Researcher: The target is a sortase family protein from the unclassified Parcubacteria group.

Target sequence: MAASALAPIVSELPTKIEIPDISLAAVIVNPTTTDIPSLDEKLLKGVVRYPTSAKLGEDGNVVLFGHSSYLPVVKNQAYKTFNGIQKLAMGDVVTVYSSATAYTYRVRSVVEEKADDNTAIPLSVAGKVLTLVTCNSFGQKTDRFVVVADFVESHSVST

Starting minibinder: MISEEKREELMQMFREIMGHADDVDDVFLEVMKNGDEKTTRQLENLLDRLIDMLETFIKVLEKL

Co-folded model of the target and the binder:
């Protein structure tokens, strides 16, 4: 139990993610449609929260997608938004922000899924879970990294 | 000449490029079936990405 806060029950859209251990910081966009071309267009702008996944503060799975690339240089930096999440380990900290609140998660697992073994990311799960997924396109099966993290605590951002 | 680490890096880059090319192929087929503006724009974005990936990989190979 976090000694510094007694948070109300809230439901907030994420706006930013930070993972200091891998020097990752990115904006999050929240499209309202699952139309694949529209979702893919949003991936070119940053991290995409899957529209029907949980919001911050809710029980369930907050599911975030981002590009990653092994190439040394990219023209659009959005292709490297989730670079390095495969290097995370159990217990590593991931922070996801709303406009008012920082939500701290700790990594539970990091898995590489091969294209022919991709499984559906569960949207409804027990507890407050965060899932990070590398993605080339919402409509395609590709090798990807999946990071699952469990909620630890939240607190109001500065002032 | 090529170290084991460099071989792995080259393999990862090439596999990423070929995976993206598969995505391009799938979207192209969707454009042929249903060529609306959003899907055509998606194809254009994927092709621009593929060109960038190939140009970058060529530069990587030139430095070997």
């Amino acid at each position: 139990m976090a000694a510094s806060a007694l948070a109300p029950i809230v439901s907030e859209l994420p706006t930013k993610i930070e993972i200091p251990d891998i020097s990752l910081a990115a904006v999050i966009v929240n499209p309202t449609t699952t139309d694949i071309p529209s979702l893919d267009e949003k991936l070119l702008k940053g991290v995409v929260r899957y529209p029907t996944s949980a919001k911050l503060g809710e029980d369930g799975n907050v599911v975030l997608f981002g590009h990653s690339s092994y190439l040394p240089v990219v023209k659009n930096q959005a292709y490297k938004t989730f670079n390095g999440i495969q290097k995370l380990a159990m217990g590593d900290v991931v922070t996801v922000y709303s406009s008012a609140t920082a939500y701290t998660y700790r990594v539970r697992s990091v898995v590489e899924e091969k294209a022919d073994d991709n499984t559906a990311i569960p949207l409804s799960v027990a507890g407050k879970v965060l899932t990070l997924v590398t993605c080339n396109s919402f409509g395609q099966k590709t090798d990807r990294f999946v990071v699952v993290a469990d909620f630890v605590e939240s607190h109001s951002v500065s002032t | 000449m090529i170290s084991e680490e460099k071989r792995e890096e080259l393999m990862q880059m090439f596999r990423e490029i070929m995976g993206h090319a598969d995505d391009v192929d799938d979207v192209f087929l969707e454009v042929m079936k249903n060529g609306d503006e959003k899907t055509t724009r998606q194809l254009e974005n994927l092709l621009d990405r593929l060109i960038d990936m190939l140009e970058t990989f060529i530069k990587v190979l030139e430095k070997l």

Modeller: All structures and binding changes here are computed predictions, not laboratory measurements.

Researcher: The first step is Q42H, on the binder's second helix. Q42 rests against target P37 and hydrogen-bonds to target D40. Is the variant predicted to bind more strongly than the starting design, or more weakly?

Modeller: Neither; the two are about equivalent. Histidine keeps both partners, probably because its ring can hydrogen-bond much as the amide does. The start remains the running best.

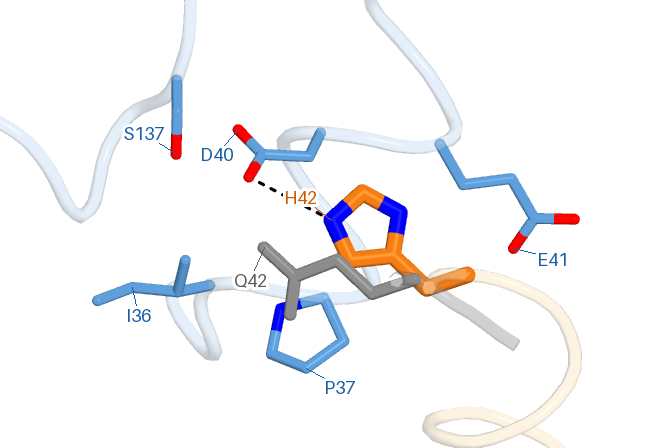
Q42H near target P37 and D40, with the old side chain gray, the new one orange and target residues blue. Each close-up shows one of several predicted models, with close polar atoms joined by dashes; the text goes by what most predictions agree on, which may be fewer bonds.

Researcher: Is Q42W, replacing the same glutamine, likely to hurt the interaction?

Modeller: No, it is predicted to help, and becomes the running best. Tryptophan retains target P37 and the hydrogen bond to D40, and also reaches I36. Its broad ring may cover this partly nonpolar patch better while still donating a hydrogen bond.

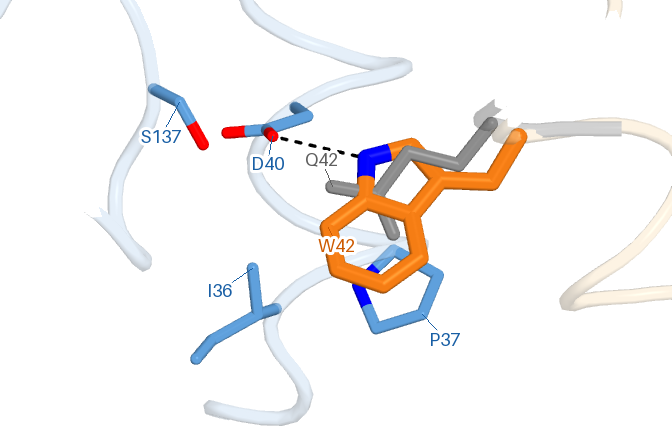
Q42W with target I36, P37 and D40.

Researcher: On the second helix, R49 hydrogen-bonds to target S69 and lies against target Y79. Describe how R49H binds compared with the running best.

Modeller: More tightly in the model, so it is carried forward. Histidine gives up the hydrogen bond but touches target V74 as well as Y79. A compact polar ring may fit here better than a long charged chain, though contacts also shift elsewhere.

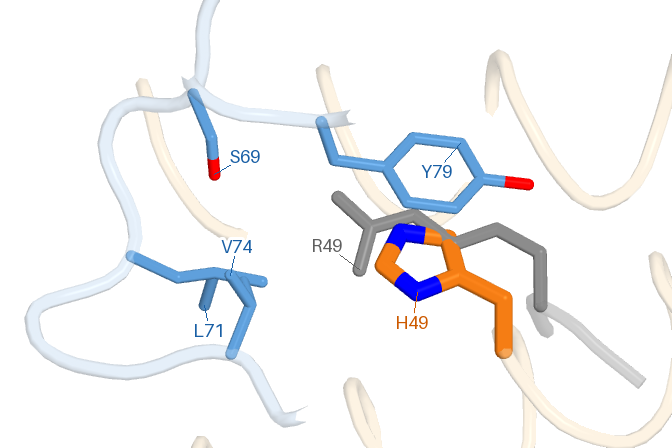
R49H with target S69, V74 and Y79.

Researcher: On the first helix, E16 hydrogen-bonds to target S69 and the backbone of target Y70. Does E16R give a stronger or weaker predicted binder?

Modeller: A far weaker one, with no reliable bound arrangement to inspect. Glutamate accepts hydrogen bonds whereas arginine donates them, so the edit probably removes an anchor to this target loop.

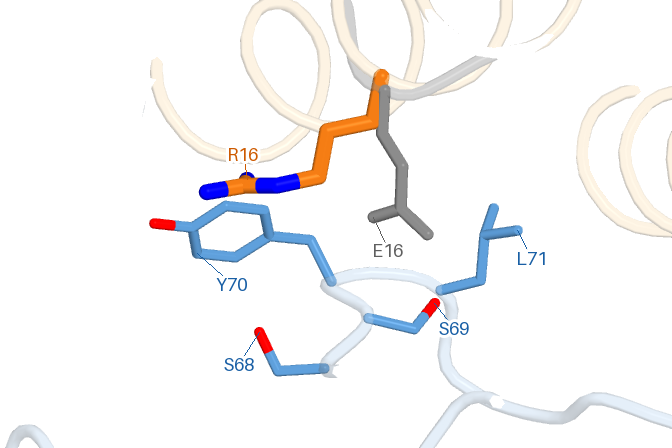
E16R, laid onto the earlier design's pose, with target S69 and Y70.

Researcher: Binder W42 now sits against target D40 and E41. Would W42H harm the interaction?

Modeller: No, predicted binding stays about the same, and W42 is kept. Histidine touches only target E41. Since it matched glutamine earlier and matches tryptophan now, the larger ring's advantage seems modest or dependent on its surroundings.

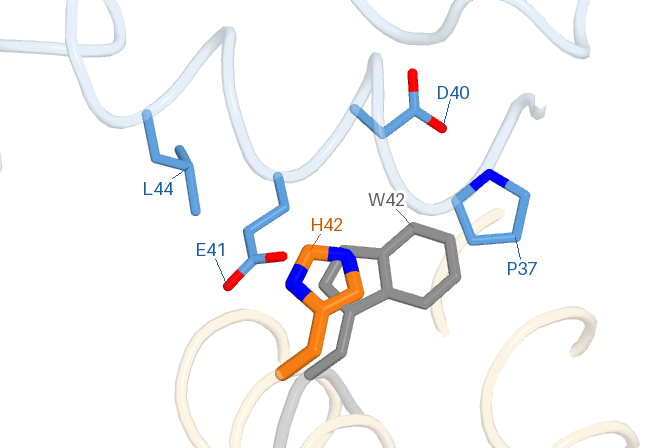
W42H with target D40 and E41.

Researcher: Next is Q12F+D22L+K38S+L46K. On the first helix, Q12 contacts target Y70 and D22 grazes target Q140. On the second, K38 forms a salt bridge with target E41 and L46 brushes target Y79. How does it compare?

Modeller: It is predicted to bind more weakly and is dropped. F12 and L22 keep the old contacts, S38 has no lasting partner, and K46 pairs with target D40. Binder D23 also loses a hydrogen bond to target Q140. No single edit can be blamed.

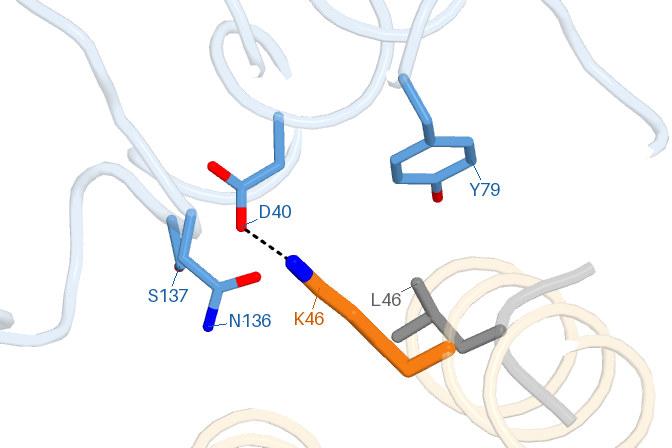
L46K with target D40 and Y79.

Researcher: Take D22S alone, at the aspartate that grazes target Q140. Stronger or weaker?

Modeller: Neither, by prediction, so the running best stands. Serine is just as peripheral, suggesting that the negative charge contributes little.

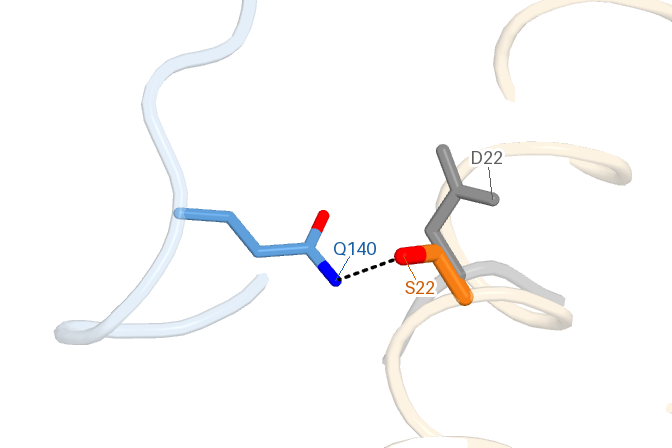
D22S with target Q140.

Researcher: Is D22E, which lengthens that side chain and keeps its charge, likely to hurt?

Modeller: No, modelled binding hardly changes, and D22 stays. Even with the extra reach, glutamate only skims target Q140.

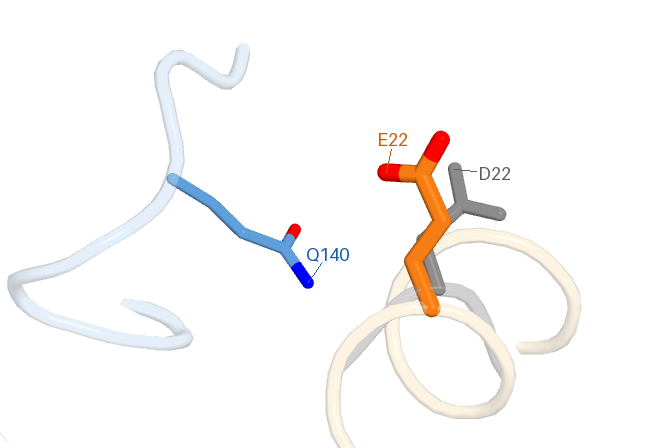
D22E with target Q140.

Researcher: Binder H49 lies against target V74 and Y79. Describe the effect of H49M.

Modeller: Predicted binding is far weaker, so histidine stays. Methionine touches the same residues, and those contacts don't explain the drop. Histidine's flat shape or polarity may matter more than simply placing something nonpolar here.

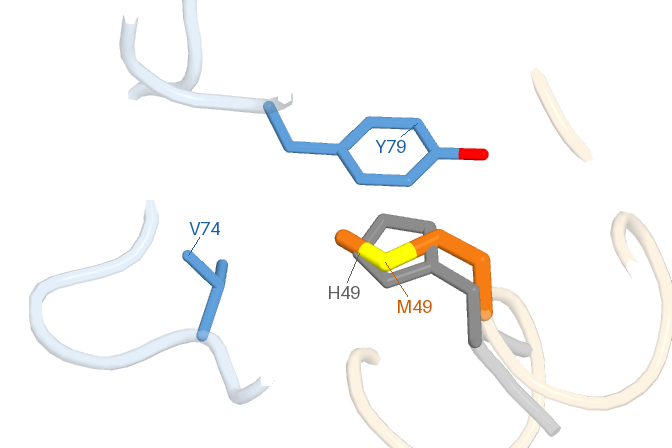
H49M with target V74 and Y79.

Researcher: R15, on the binder's first helix, has no lasting contact with the target. Does R15Q strengthen or weaken binding?

Modeller: Neither, in the model, and it is not adopted. Glutamine finds no partner either, so there is apparently little to lose or gain in this swap.

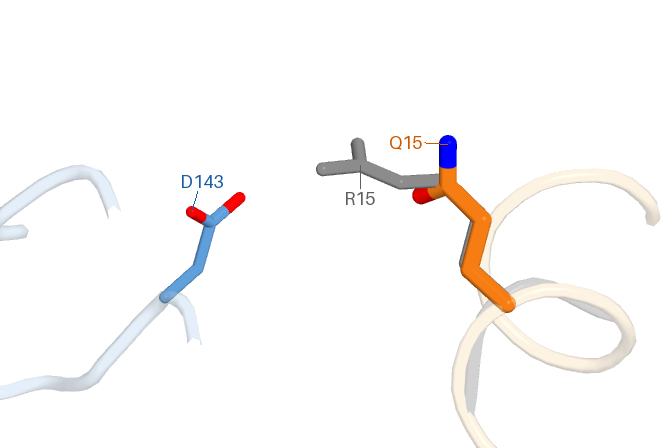
R15Q with target D143.

Researcher: Consider D22E+D23E+H49Y+T56I. D22 grazes target Q140, and its first-helix neighbour D23 hydrogen-bonds to that residue. H49 touches target V74 and Y79, while T56, on the second helix, touches target L71 and P72. Is this likely to hurt?

Modeller: Yes, the predicted loss is large, and the set is dropped. E22 stays peripheral, while E23 hydrogen-bonds to target S137 but nears the like-charged target D40. Y49 keeps only target Y79, and I56 meets target P72 and V73. Repulsion or losing the histidine could contribute, but only D22E has been isolated, and it was neutral.

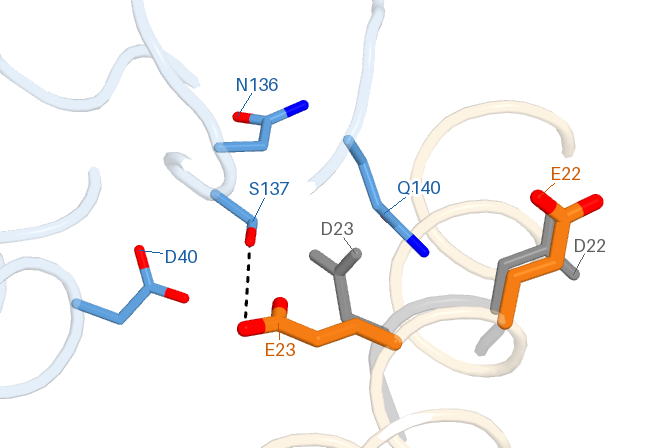
D23E and D22E with target D40, S137 and Q140.

Researcher: Binder Q12 rests against target Y70. How does Q12S compare with the running best?

Modeller: It is expected to bind about as well, and Q12 stays. Serine still touches target Y70, so this contact does not seem to need a long side chain.

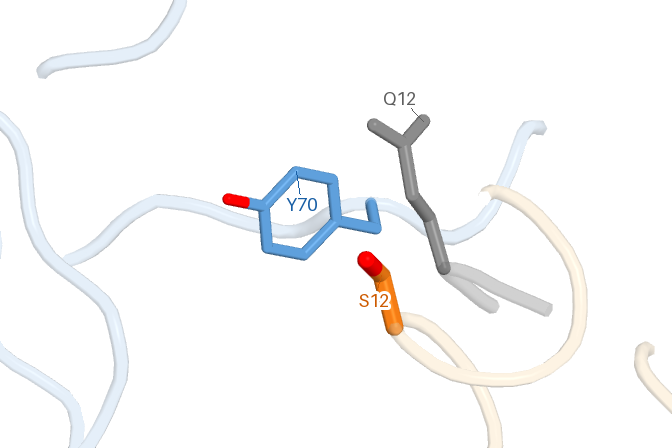
Q12S with target Y70.

Researcher: Now G19L+W42N+H49Y+D52V. G19, on the first helix, just reaches target Q140. W42 touches target D40 and E41, and H49 touches target V74 and Y79. D52, on the second helix, lies against target K75 and hydrogen-bonds to its backbone. Stronger or weaker?

Modeller: Far weaker by prediction, so none is kept. The model cannot place this variant with confidence. Leucine might crowd the space glycine leaves, and valine cannot make aspartate's hydrogen bond, but the causes cannot be separated.

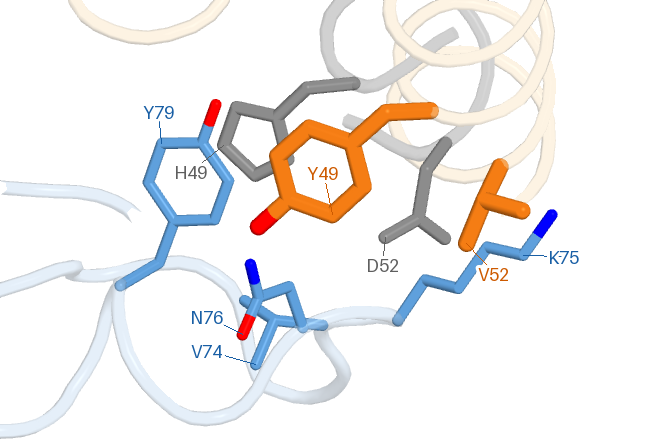
H49Y and D52V with target V74, K75 and Y79.

Researcher: In R15G+K38E+D52E+E55Y, R15 has no partner, K38 pairs with target E41, D52 bonds to the backbone of target K75, and second-helix E55 brushes that lysine. Would these edits harm the interaction?

Modeller: Yes, predicted binding falls sharply, and they are discarded. G15 and Y55 make no lasting contact, E38 puts negative charge beside target E41, and E52 only grazes target K75. Repulsion, the lost hydrogen bond and glycine's tendency to loosen helices are all plausible contributors.

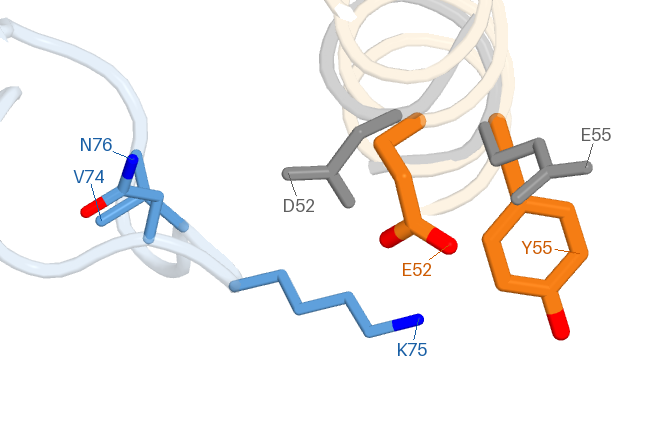
D52E and E55Y with target V74 and K75.

Researcher: Describe D52Y alone, replacing the aspartate that bonds to the backbone of target K75.

Modeller: It binds more weakly in the model, so D52 stays. Tyrosine spreads over target V73, V74 and K75, but the hydrogen bond disappears, and binder H49 and T56 lose some contact. The broader surface probably cannot replace a short, well-placed acceptor.

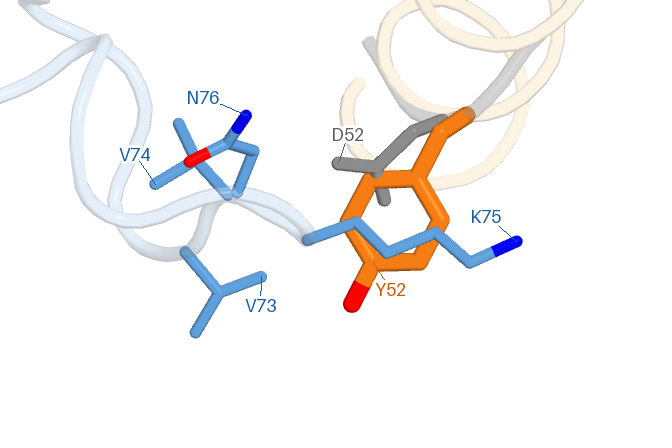
D52Y with target V73, V74 and K75.

Researcher: M53, on the second helix, nestles against target L71. Is M53Y a stronger or weaker binder?

Modeller: A far weaker one in the prediction, and methionine stays. Tyrosine hydrogen-bonds to target S69 and touches target L71, V74 and Y79, yet binder W42 and H49 lose contacts. The rigid ring may disturb a fit that flexible methionine accommodates.

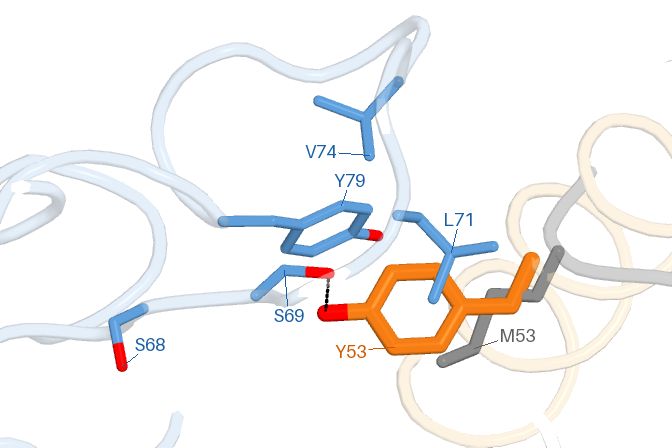
M53Y with target S69, L71, V74 and Y79.

Researcher: Next is Q12L+R15K+D22E+D23F, all on the first helix. Q12 touches target Y70, R15 has no partner, D22 grazes target Q140, and D23 hydrogen-bonds to it. Is this likely to hurt?

Modeller: No, it is predicted to help, and becomes the running best. L12 keeps target Y70, K15 forms a salt bridge with target D143, and E22 loses contact. F23 lies across target S137, G139 and Q140. The salt bridge may help, as may a ring that covers this loop without bringing an acid near target D40, but neither edit is isolated.

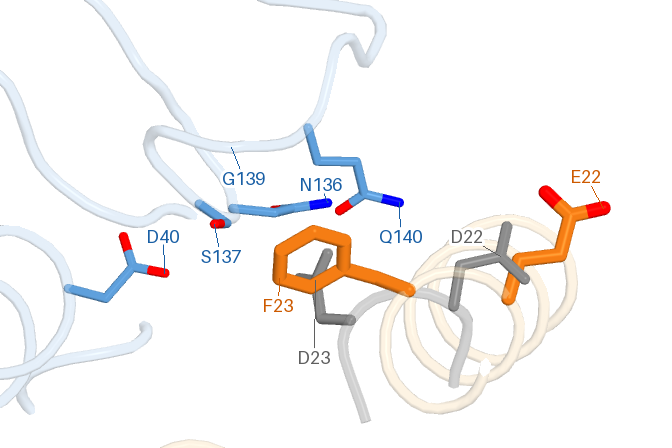
D23F and D22E with target S137, G139 and Q140.

Researcher: Binder E16 still hydrogen-bonds to target S69 and the backbone of Y70. How does E16L compare with the running best?

Modeller: Its predicted binding is far weaker, so E16 stays. Leucine touches target Y70 but makes neither hydrogen bond. Together with the arginine result, this suggests the loop needs an acceptor here.

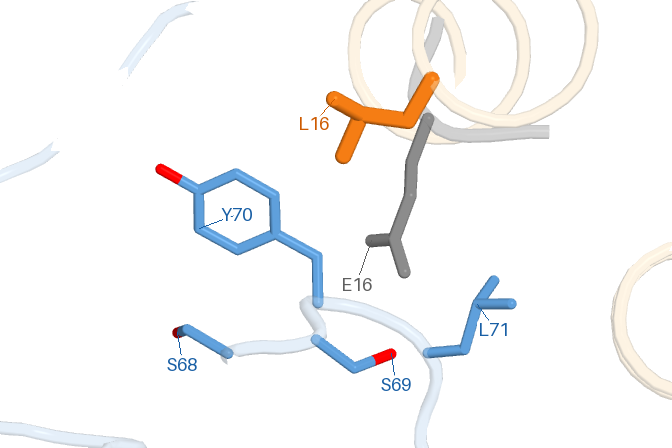
E16L with target S69 and Y70.

Researcher: Binder K38 now pairs with target D35, touches P37 and hydrogen-bonds to S38. Does K38L strengthen or weaken binding?

Modeller: Neither; the prediction is about the same, and K38 is kept. Leucine retains only target P37. The lysine's polar contacts shift between designs and probably add little.

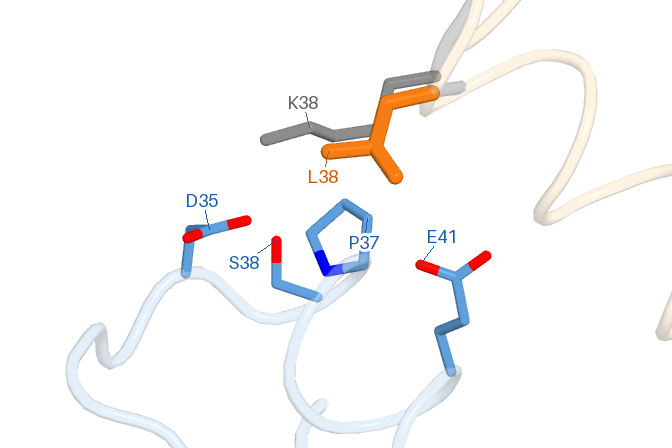
K38L with target D35, P37 and S38.

Researcher: Which design is best overall?

Modeller: The one carrying Q12L+R15K+D22E+D23F+Q42W+R49H, predicted to bind far better than the start and with a confidently modelled interface.

Final sequence: MISEEKREELMLMFKEIMGHAEFVDDVFLEVMKNGDEKTTRWLENLLDHLIDMLETFIKVLEKL

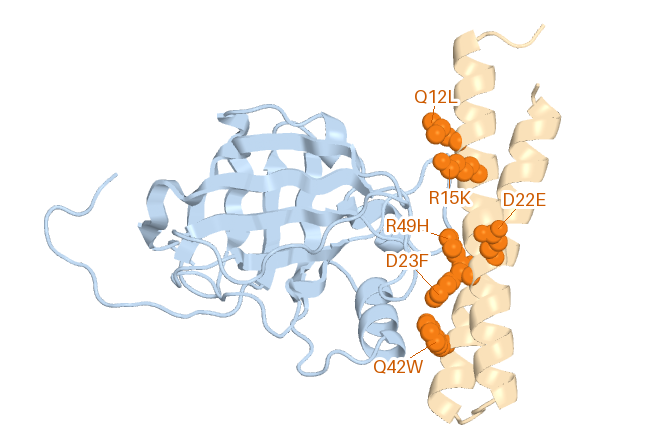
The whole final complex, with the target pale blue, the binder pale orange and side chains that differ from the start as orange spheres.

Researcher: What does this target want from a binder?

Modeller: The predictions favor a close fit to the target loop from S69 to K75 and to nearby Y79. On the binder, that means glutamate at 16 and aspartate at 52 to accept hydrogen bonds, histidine at 49 against target Y79, and flexible methionine at 53 against target L71. Binder M13, T56 and V60 also cover the target's Y70 to P72 stretch, though none is edited alone.

Around that core, the predictions favor tryptophan at binder position 42 over target I36, P37 and D40, with histidine a close alternative. They also favor the set containing K15, facing target D143, and F23, covering target S137, G139 and Q140. Binder positions 12, 22 and 38 tolerate the single edits tried.

The predictions argue against removing the acceptor at binder position 16, methionine at 49, and tyrosine at 52 or 53, even where it adds contacts. Less certainly, because the evidence comes from combined edits, they disfavor tyrosine at 49 and acids placed close to target D40 or E41.